# Mutations in a minibinder against a Mesorhizobium acetyltransferase

The target is a GNAT family N-acetyltransferase from Mesorhizobium sp. Its site combines a largely hydrophobic helical face with neighbouring strands and loops.

Target sequence: MAGPLERHGYMAEGQTCTFFGEFARRATGSADDIELSNQASSEWRATWAAIHRASEATARIFGAMTELIALPKAFASCRLDGRIVAIAYGVIHKRFLVVEAVATDPGYRQQGHAARTIAKLIDWAQKQRAVAGCLQVVSDNEPARALYRSLGFNRELYRYHHLRKDIAK

Starting minibinder, 78 residues: MKKSERREVIEELAFQFQRYSGSPRIFPLLEDASEYYPPPEYEFLVDLFLDIFSKASDEQVKKLLKEAVEVYEEEEKQ

Structure prediction before any mutation:
Amino acid sequence: MAGPLERHGYMAEGQTCTFFGEFARRATGSADDIELSNQASSEWRATWAAIHRASEATARIFGAMTELIALPKAFASCRLDGRIVAIAYGVIHKRFLVVEAVATDPGYRQQGHAARTIAKLIDWAQKQRAVAGCLQVVSDNEPARALYRSLGFNRELYRYHHLRKDIAK
Amino acid sequence: MKKSERREVIEELAFQFQRYSGSPRIFPLLEDASEYYPPPEYEFLVDLFLDIFSKASDEQVKKLLKEAVEVYEEEEKQ
């Protein structure tokens, strides 16, 4: 049966879980092929756009949003054979690393690239004195949830419904 | 702009930010949806995005939100 929000024009689109993990040890095994920058480079943004099949307009909006981030931030690029195959970025908020925009080139998935990219962000965050990290994942994305658990994000804090509001019509 | 109005703009921008980033989505809870989720976690997420945009002016956040919504709506027509 549809919930109250659906009867008022809201549509449930899915559920997001927030996962949390305390940093027990410095991440090891970060490879030299993972580069960090405090800005989303043109190559990083192009990779994001290609993976998401984003328009130029959408990529420009995303870039503008990242330029306004006032918190300590790092954009990670996993490079293989001169080409970025996985990306993520992180921000540090009140000693917590928040991991965002995790994406892997479809042809390079399930080869550990995302794990190593996130591990590099964890190492960076620990050097910035962060003590724990969190991220959000759609609840039915089991491969991503398994990956995050392997990196220590193994405690579910809470869940959110994804709702689309039909306002402008 | 009033603090409550800035907070509302930031809440909407947080939704746009999550959608554009390709990360798991965060959607601000509306009043009825809060029955299904612990309330304190929502305030932590709002606090995060208020701090993310803490150095952006009222005009910058309003302009960015307007542009993000316009791009999204235009692409939905196609």
């Amino acid at each position: 049966m549809a919930g109250p929000l659906e009867r008022h024009g809201y549509m449930a689109e899915g559920q997001t879980c927030t996962f949390f993990g305390e940093f027990a040890r410095r991440a090891t095994g970060s490879a030299d092929d993972i580069e960090l920058s405090n800005q989303a480079s043109s190559e990083w943004r192009a990779t994001w756009a290609a993976i998401h099949r984003a328009s130029e307009a959408t990529a420009r909006i995303f870039g503008a949003m990242t330029e306004l981030i006032a918190l300590p931030k790092a954009f990670a690029s996993c490079r293989l054979d001169g080409r970025i195959v996985a990306i993520a970025y992180g921000v540090i908020h009140k000693r917590f690393l928040v991991v965002e925009a995790v994406a892997t080139d479809p042809g390079y998935r399930q080869q550990g690239h995302a794990a190593r990219t996130i591990a590099k962000l964890i190492d960076w965050a620990q050097k910035q004195r962060a003590v724990a990290g969190c991220l959000q994942v759609v609840s039915d994305n089991e491969p991503a949830r398994a990956l995050y658990r392997s990196l220590g994000f193994n405690r579910e804090l809470y869940r959110y419904h994804h709702l689309r509001k039909d306002i402008a019509k | 702009m009033k603090k409550s109005e800035r907070r509302e703009v930031i809440e909407e921008l947080a939704f746009q930010f999550q959608r554009y980033s390709g990360s798991p989505r965060i959607f601000p809870l509306l009043e009825d949806a809060s029955e299904y989720y612990p309330p304190p976690e929502y305030e932590f997420l709002v606090d995060l995005f208020l701090d993310i945009f803490s150095k952006a002016s009222d005009e910058q956040v309003k302009k960015l939100l307007k542009e993000a919504v316009e791009v999204y709506e235009e692409e939905e027509k196609q």

The starting binder rests against target Thr58, Ile61, Phe62, Met65 and Leu68 on the helical face, and also reaches target His93, Tyr158 and Tyr160. All structures and binding outcomes here are computational estimates, and none has been measured. Each mutant is made from, and compared with, the best binder so far, called the incumbent.

## Isoleucine 26 to tryptophan

Flag on isoleucine 26 to tryptophan: a predicted affinity gain. In this binder loop, isoleucine only grazes target Gln136, whereas tryptophan packs against target Tyr160. The broad indole ring plausibly reaches surface that isoleucine cannot, although the pose also shifts and binder Leu64 gains target Ala64. This mutant becomes the incumbent.

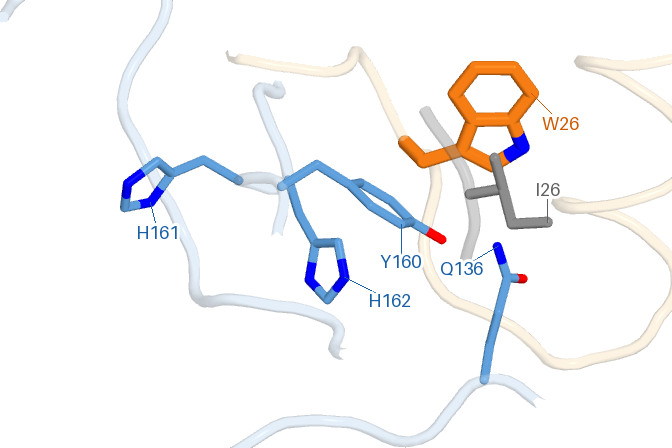
Isoleucine 26 to tryptophan near target Gln136 and Tyr160, with the old side chain gray, the new one orange and target residues blue. These views use one predicted model apiece and draw its polar contacts as dashes; the text counts only contacts that most of the models share.

## Tyrosine 20 to serine

All told, the Ser20 variant is predicted to bind more weakly. Tyr20, in the binder's first helix, covers target Thr58, Ile61, Phe62 and Met65, while serine merely brushes Thr58. Removing the ring probably leaves this hydrophobic patch uncovered.

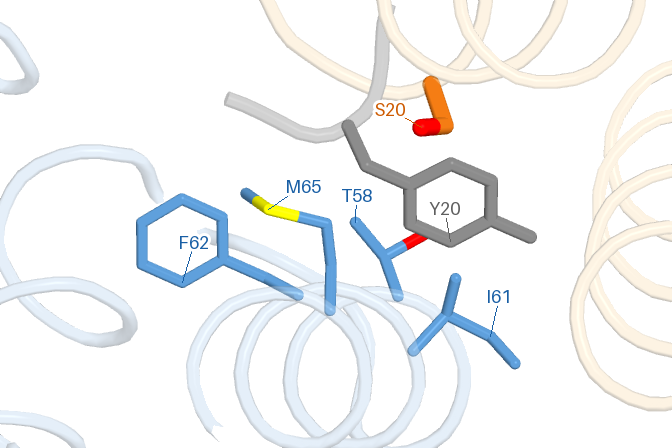
Tyrosine 20 to serine beside target Thr58, Ile61, Phe62 and Met65.

## Phenylalanine 17 to tyrosine and alanine 68 to glycine

In this mutant, modelled binding is diminished. Phe17, in the first helix, packs against target Phe62, Met65, Thr66, Ile69 and Tyr89. Tyrosine keeps only the Met65 packing and hydrogen-bonds to Tyr89. In the third helix, Gly68 loses a slight contact with target Met65. A poorly accommodated hydroxyl or a glycine-weakened helix could each be responsible.

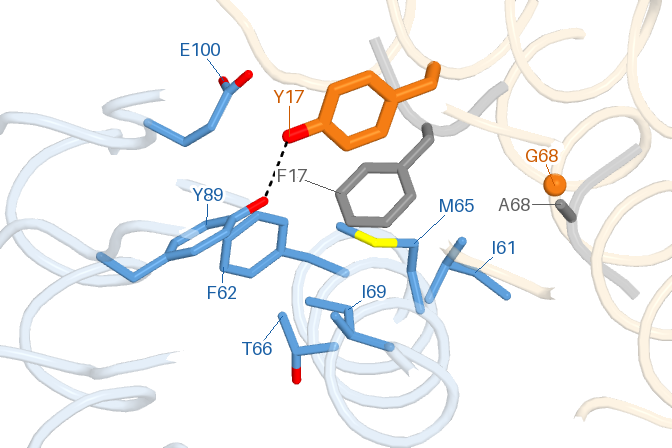
Phenylalanine 17 to tyrosine and alanine 68 to glycine, with target Phe62, Met65, Ile69 and Tyr89.

## Glutamate 31 to lysine

Computed for Lys31: essentially unaltered binding. Neither side chain makes a steady target contact from this loop, which probably explains why charge reversal is tolerated. The incumbent stays.

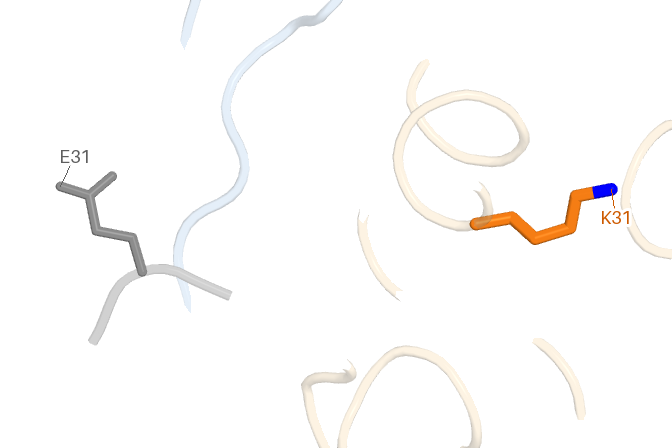
Glutamate 31 to lysine, with the old binder overlaid on the new pose and no target residue close enough to draw.

## Phenylalanine 17 to leucine and lysine 55 to phenylalanine

Flag on this pair: a large predicted affinity loss. Leu17 retains only target Met65 from the ring's broad footprint, and binder Tyr20 loses Met65 as the pose shifts. Loop position 55 packs against target Ala70 with either side chain. The contacts implicate position 17, but neither mutation is tested alone.

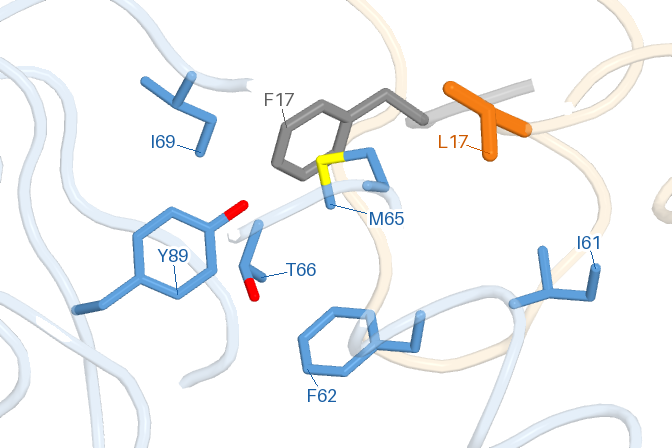
Phenylalanine 17 to leucine beside target Phe62, Met65, Ile69 and Tyr89.

## Leucine 45 to isoleucine

All told, the Ile45 variant is expected to bind no differently. In the incumbent's second helix, Leu45 has no steady target contact. Isoleucine skims target Gln136 and Tyr158, while binder Pro40 loses Tyr158. These marginal changes appear to matter little, and the incumbent stays.

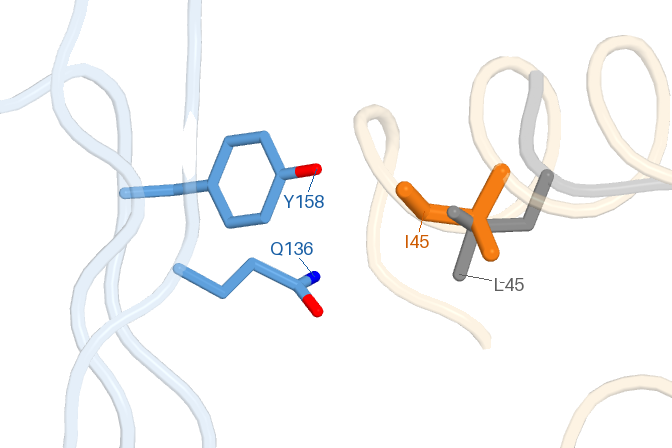
Leucine 45 to isoleucine near target Gln136 and Tyr158.

## Glutamate 67 to valine

In the Val67 mutant, predicted binding is greatly diminished. Glu67, in the third helix, lightly touches target Arg60 and Ile61. Valine packs against Ile61, but the pose shifts, separating binder Phe17 from target Ile69 and binder Tyr20 from target Met65. Losing a negative charge near Arg60 may contribute, as may valine's low helix propensity.

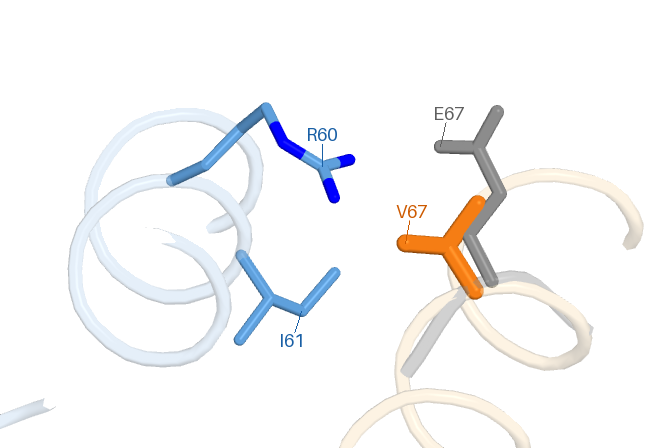
Glutamate 67 to valine beside target Arg60 and Ile61.

## Leucine 29 to phenylalanine

Computed for Phe29: about the same binding. The pose shifts, but neither residue engages the target steadily from this loop, so the added bulk apparently finds no partner. The incumbent stays.

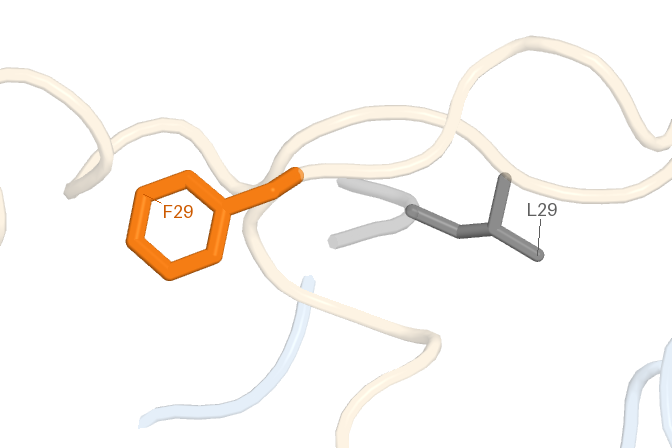
Leucine 29 to phenylalanine, with the old binder overlaid on the new pose and no target residue close enough to draw.

## Proline 40 to leucine and glutamate 75 to aspartate

Flag on these two mutations: a predicted affinity loss. Pro40, in the second helix, packs against target Tyr158, and leucine gives up that contact. In the third helix, Asp75 keeps glutamate's hydrogen bonds to target Ser55 and Thr58. Since the Ile45 mutant also loses the Tyr158 packing without a predicted penalty, the contacts do not fully explain this outcome.

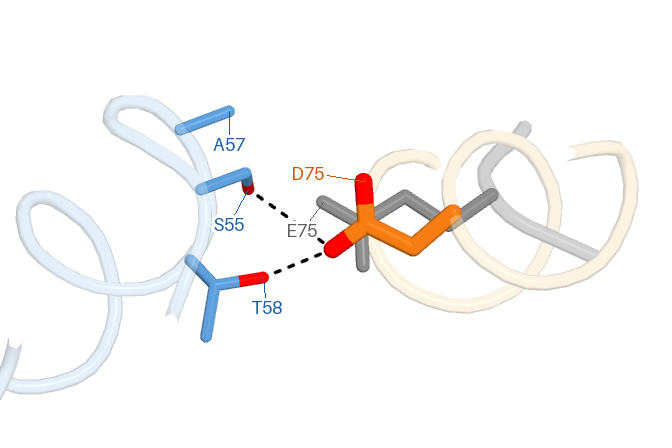
Glutamate 75 to aspartate beside target Ser55, Ala57 and Thr58.

## Serine 21 to asparagine and leucine 29 to proline

All told, this variant is predicted to bind more strongly. Asn21, in the first helix, makes only glancing contacts, as serine does, including with target Phe62 and Glu100. Pro29 packs against target Tyr10, where leucine has no steady partner, and binder Arg25 gains target Gln136 in the shifted pose. Proline may stiffen the loop in a useful shape, but the credit cannot be divided. Both mutations join Trp26 in the new incumbent.

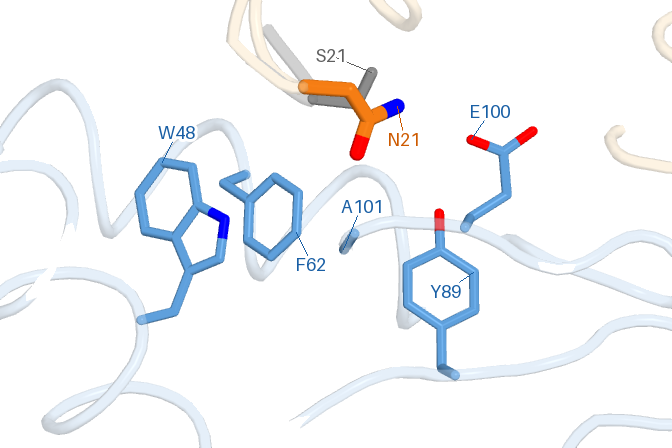
Serine 21 to asparagine among target Trp48, Phe62, Tyr89, Glu100 and Ala101.

## Tyrosine 36 to phenylalanine

In the Phe36 mutant, modelled binding is preserved. This loop residue loses its packing against target Leu5, and binder Arg25 stops packing against target Gln136. A salt bridge between binder Asp47 and target Lys94 may compensate. The incumbent stays.

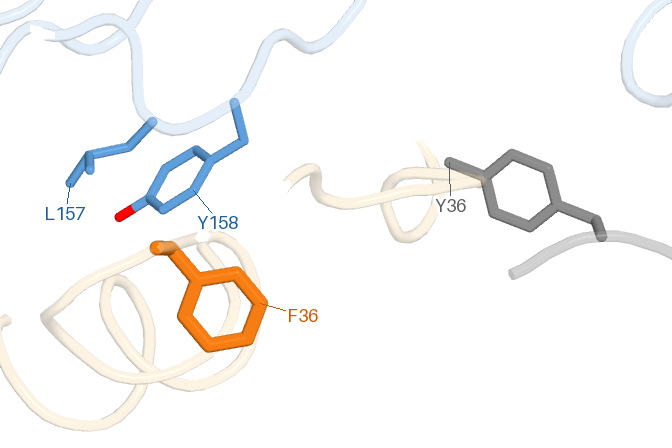
Tyrosine 36 to phenylalanine near target Leu157 and Tyr158, with the old binder overlaid on the new pose.

## Glutamate 75 to aspartate

Computed for Asp75 alone: weaker binding. The hydrogen bond to target Thr58 survives, but the one to Ser55 is lost as the pose shifts. The shorter side chain probably fits less well, although the earlier Asp75 mutant keeps both bonds, so reach alone is an incomplete explanation.

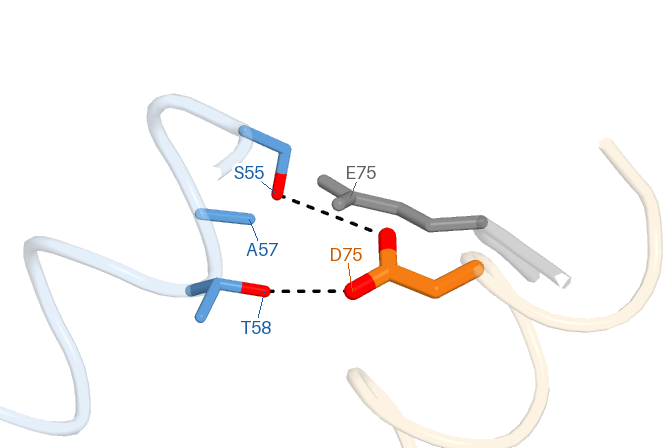
Glutamate 75 to aspartate near target Ser55, Ala57 and Thr58.

## Aspartate 47 to serine and glutamate 75 to aspartate

Flag on this combination: a predicted affinity loss. In the second helix, Asp47 grazes target His93, and serine grazes both His93 and Lys94. Asp75 again bonds to target Thr58 but not Ser55. Its penalty in isolation makes it the likelier cause.

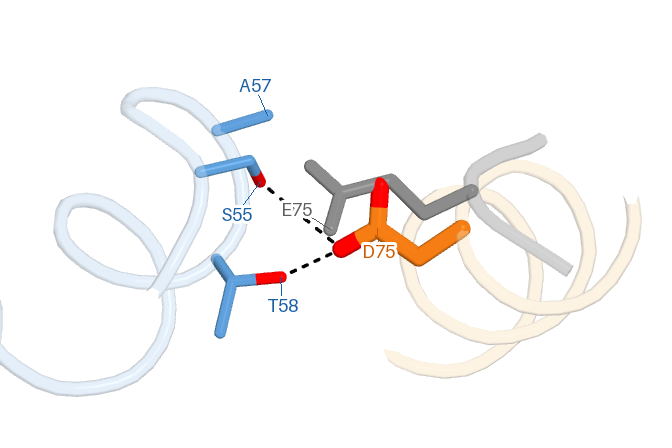
Glutamate 75 to aspartate, in the double mutant, with target Ser55, Ala57 and Thr58.

## Serine 23 to asparagine

All told, the Asn23 variant is expected to bind no differently. Loop residue Ser23 skims target Val138 and His162, whereas asparagine hydrogen-bonds to target Glu100 and packs against Gln136. Binder Arg25 and Val71 lose packing as the pose shifts, perhaps cancelling the benefit. The incumbent stays.

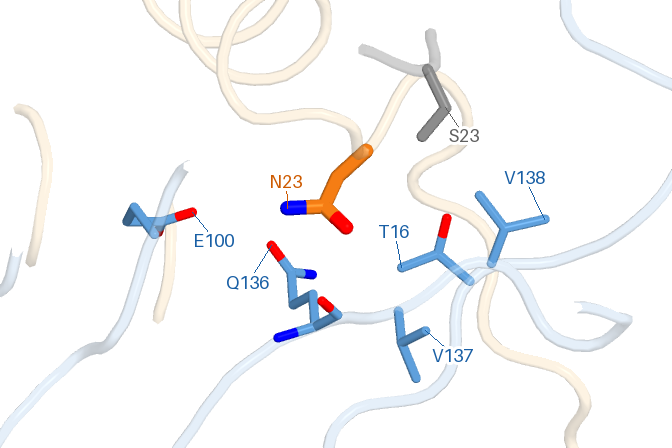
Serine 23 to asparagine near target Glu100, Gln136 and Val138, with the old binder overlaid on the new pose.

## Serine 23 to asparagine and aspartate 47 to serine

In this mutant, predicted binding is preserved. Asn23 again engages target Glu100 and Gln136, and Ser47 replaces a faint contact with target His93 with a hydrogen bond to Lys94. These exposed bonds may do little more than replace bonds to water. The incumbent stays.

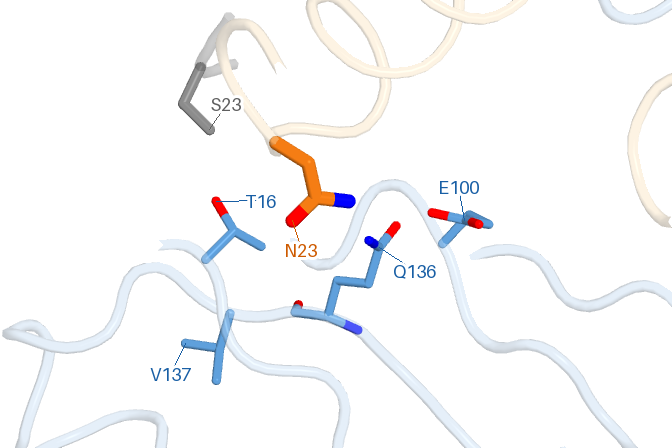
Serine 23 to asparagine, in the double mutant, near target Glu100 and Gln136, with the old binder overlaid on the new pose.

## Tyrosine 20 to aspartate

Computed for Asp20: weaker binding. Packing against target Thr58, Ile61 and Met65 gives way to faint contacts with target Trp48 and His52. As with serine, a small polar side chain seems unable to replace the ring.

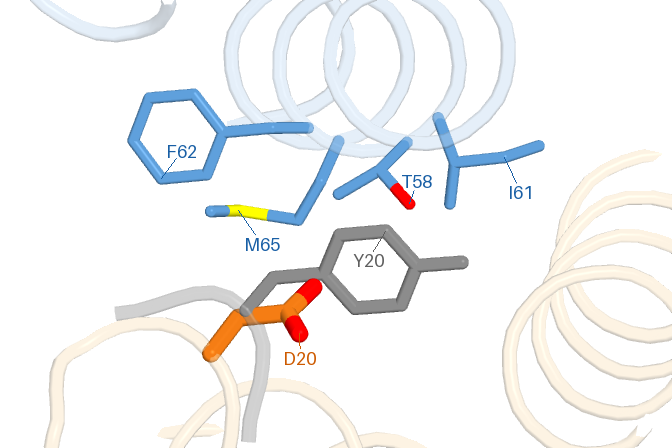
Tyrosine 20 to aspartate beside target Thr58, Ile61, Phe62 and Met65.

## Arginine 25 to glutamate and proline 29 to isoleucine

Flag on these loop mutations: a predicted affinity loss. Arg25 hydrogen-bonds to target Gln136 and packs against it and His162, whereas glutamate lies near the like-charged target Glu13. Ile29 loses proline's contact with target Tyr10. Repulsion and lost packing are both plausible causes, and neither is isolated.

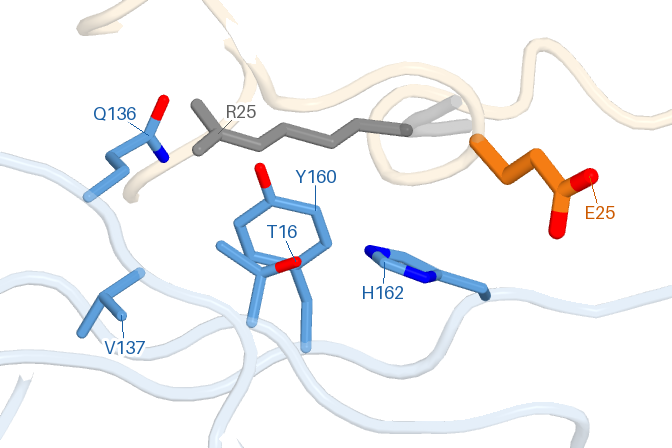
Arginine 25 to glutamate near target Gln136, Tyr160 and His162.

## Glutamine 18 to glutamate

All told, the Glu18 variant is predicted to bind about as well as the incumbent, which stays. Gln18, in the first helix, hydrogen-bonds to target Gln136, which glutamate only brushes. That bond appears dispensable, or is offset by new packing elsewhere.

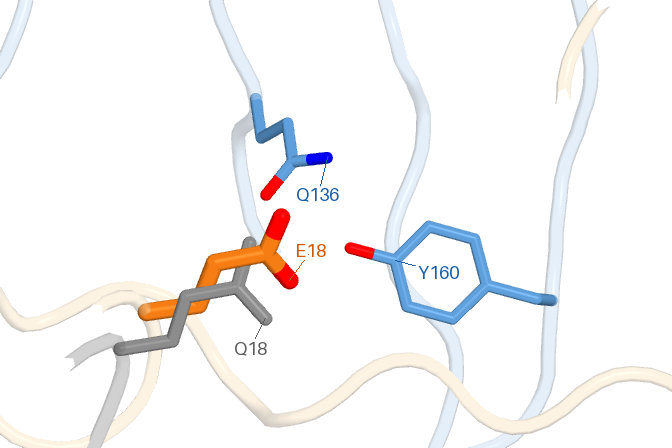
Glutamine 18 to glutamate near target Gln136 and Tyr160.

## The final design

The best design carries isoleucine 26 to tryptophan, serine 21 to asparagine and leucine 29 to proline. It is predicted to bind far better than the start, with a confidently modelled interface. Trp26 now packs against target Tyr10, Leu163, Arg164 and Lys165, and Glu67 forms a salt bridge with target Arg60.

Final sequence: MKKSERREVIEELAFQFQRYNGSPRWFPPLEDASEYYPPPEYEFLVDLFLDIFSKASDEQVKKLLKEAVEVYEEEEKQ

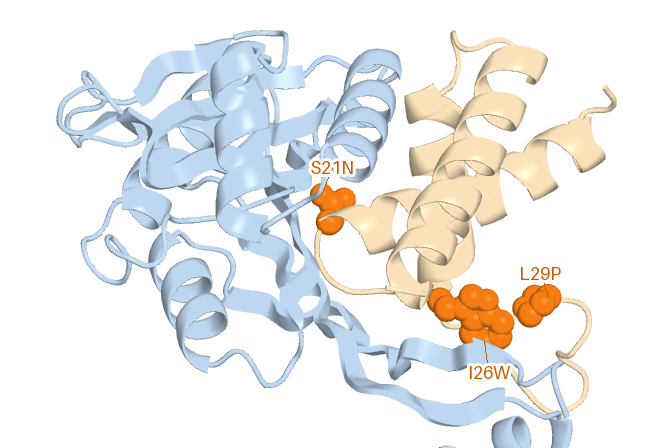
The final complex, with the target pale blue, the binder pale orange and side chains that differ from the start as orange spheres.

## What this target wants

On the target's helical face, the predictions favor a large ring at binder position 20, covering target Ile61 and Met65, and probably phenylalanine at 17. They favor glutamate at binder 67, facing target Arg60, and at 75, facing target Ser55 and Thr58. Against the strands they favor Trp26 and, less certainly, Arg25 and Pro29, the latter supported together with Asn21. Binder Leu48, Asp51, Ile52 and Phe53 extend the interface around target Leu68 to Leu71 and His93, but remain untested.

The predictions argue against small polar residues at binder 20, valine at 67, aspartate at 75 and, tentatively, a negative charge at 25. Extra hydrogen bonds from positions 23 and 47 bring no computed gain.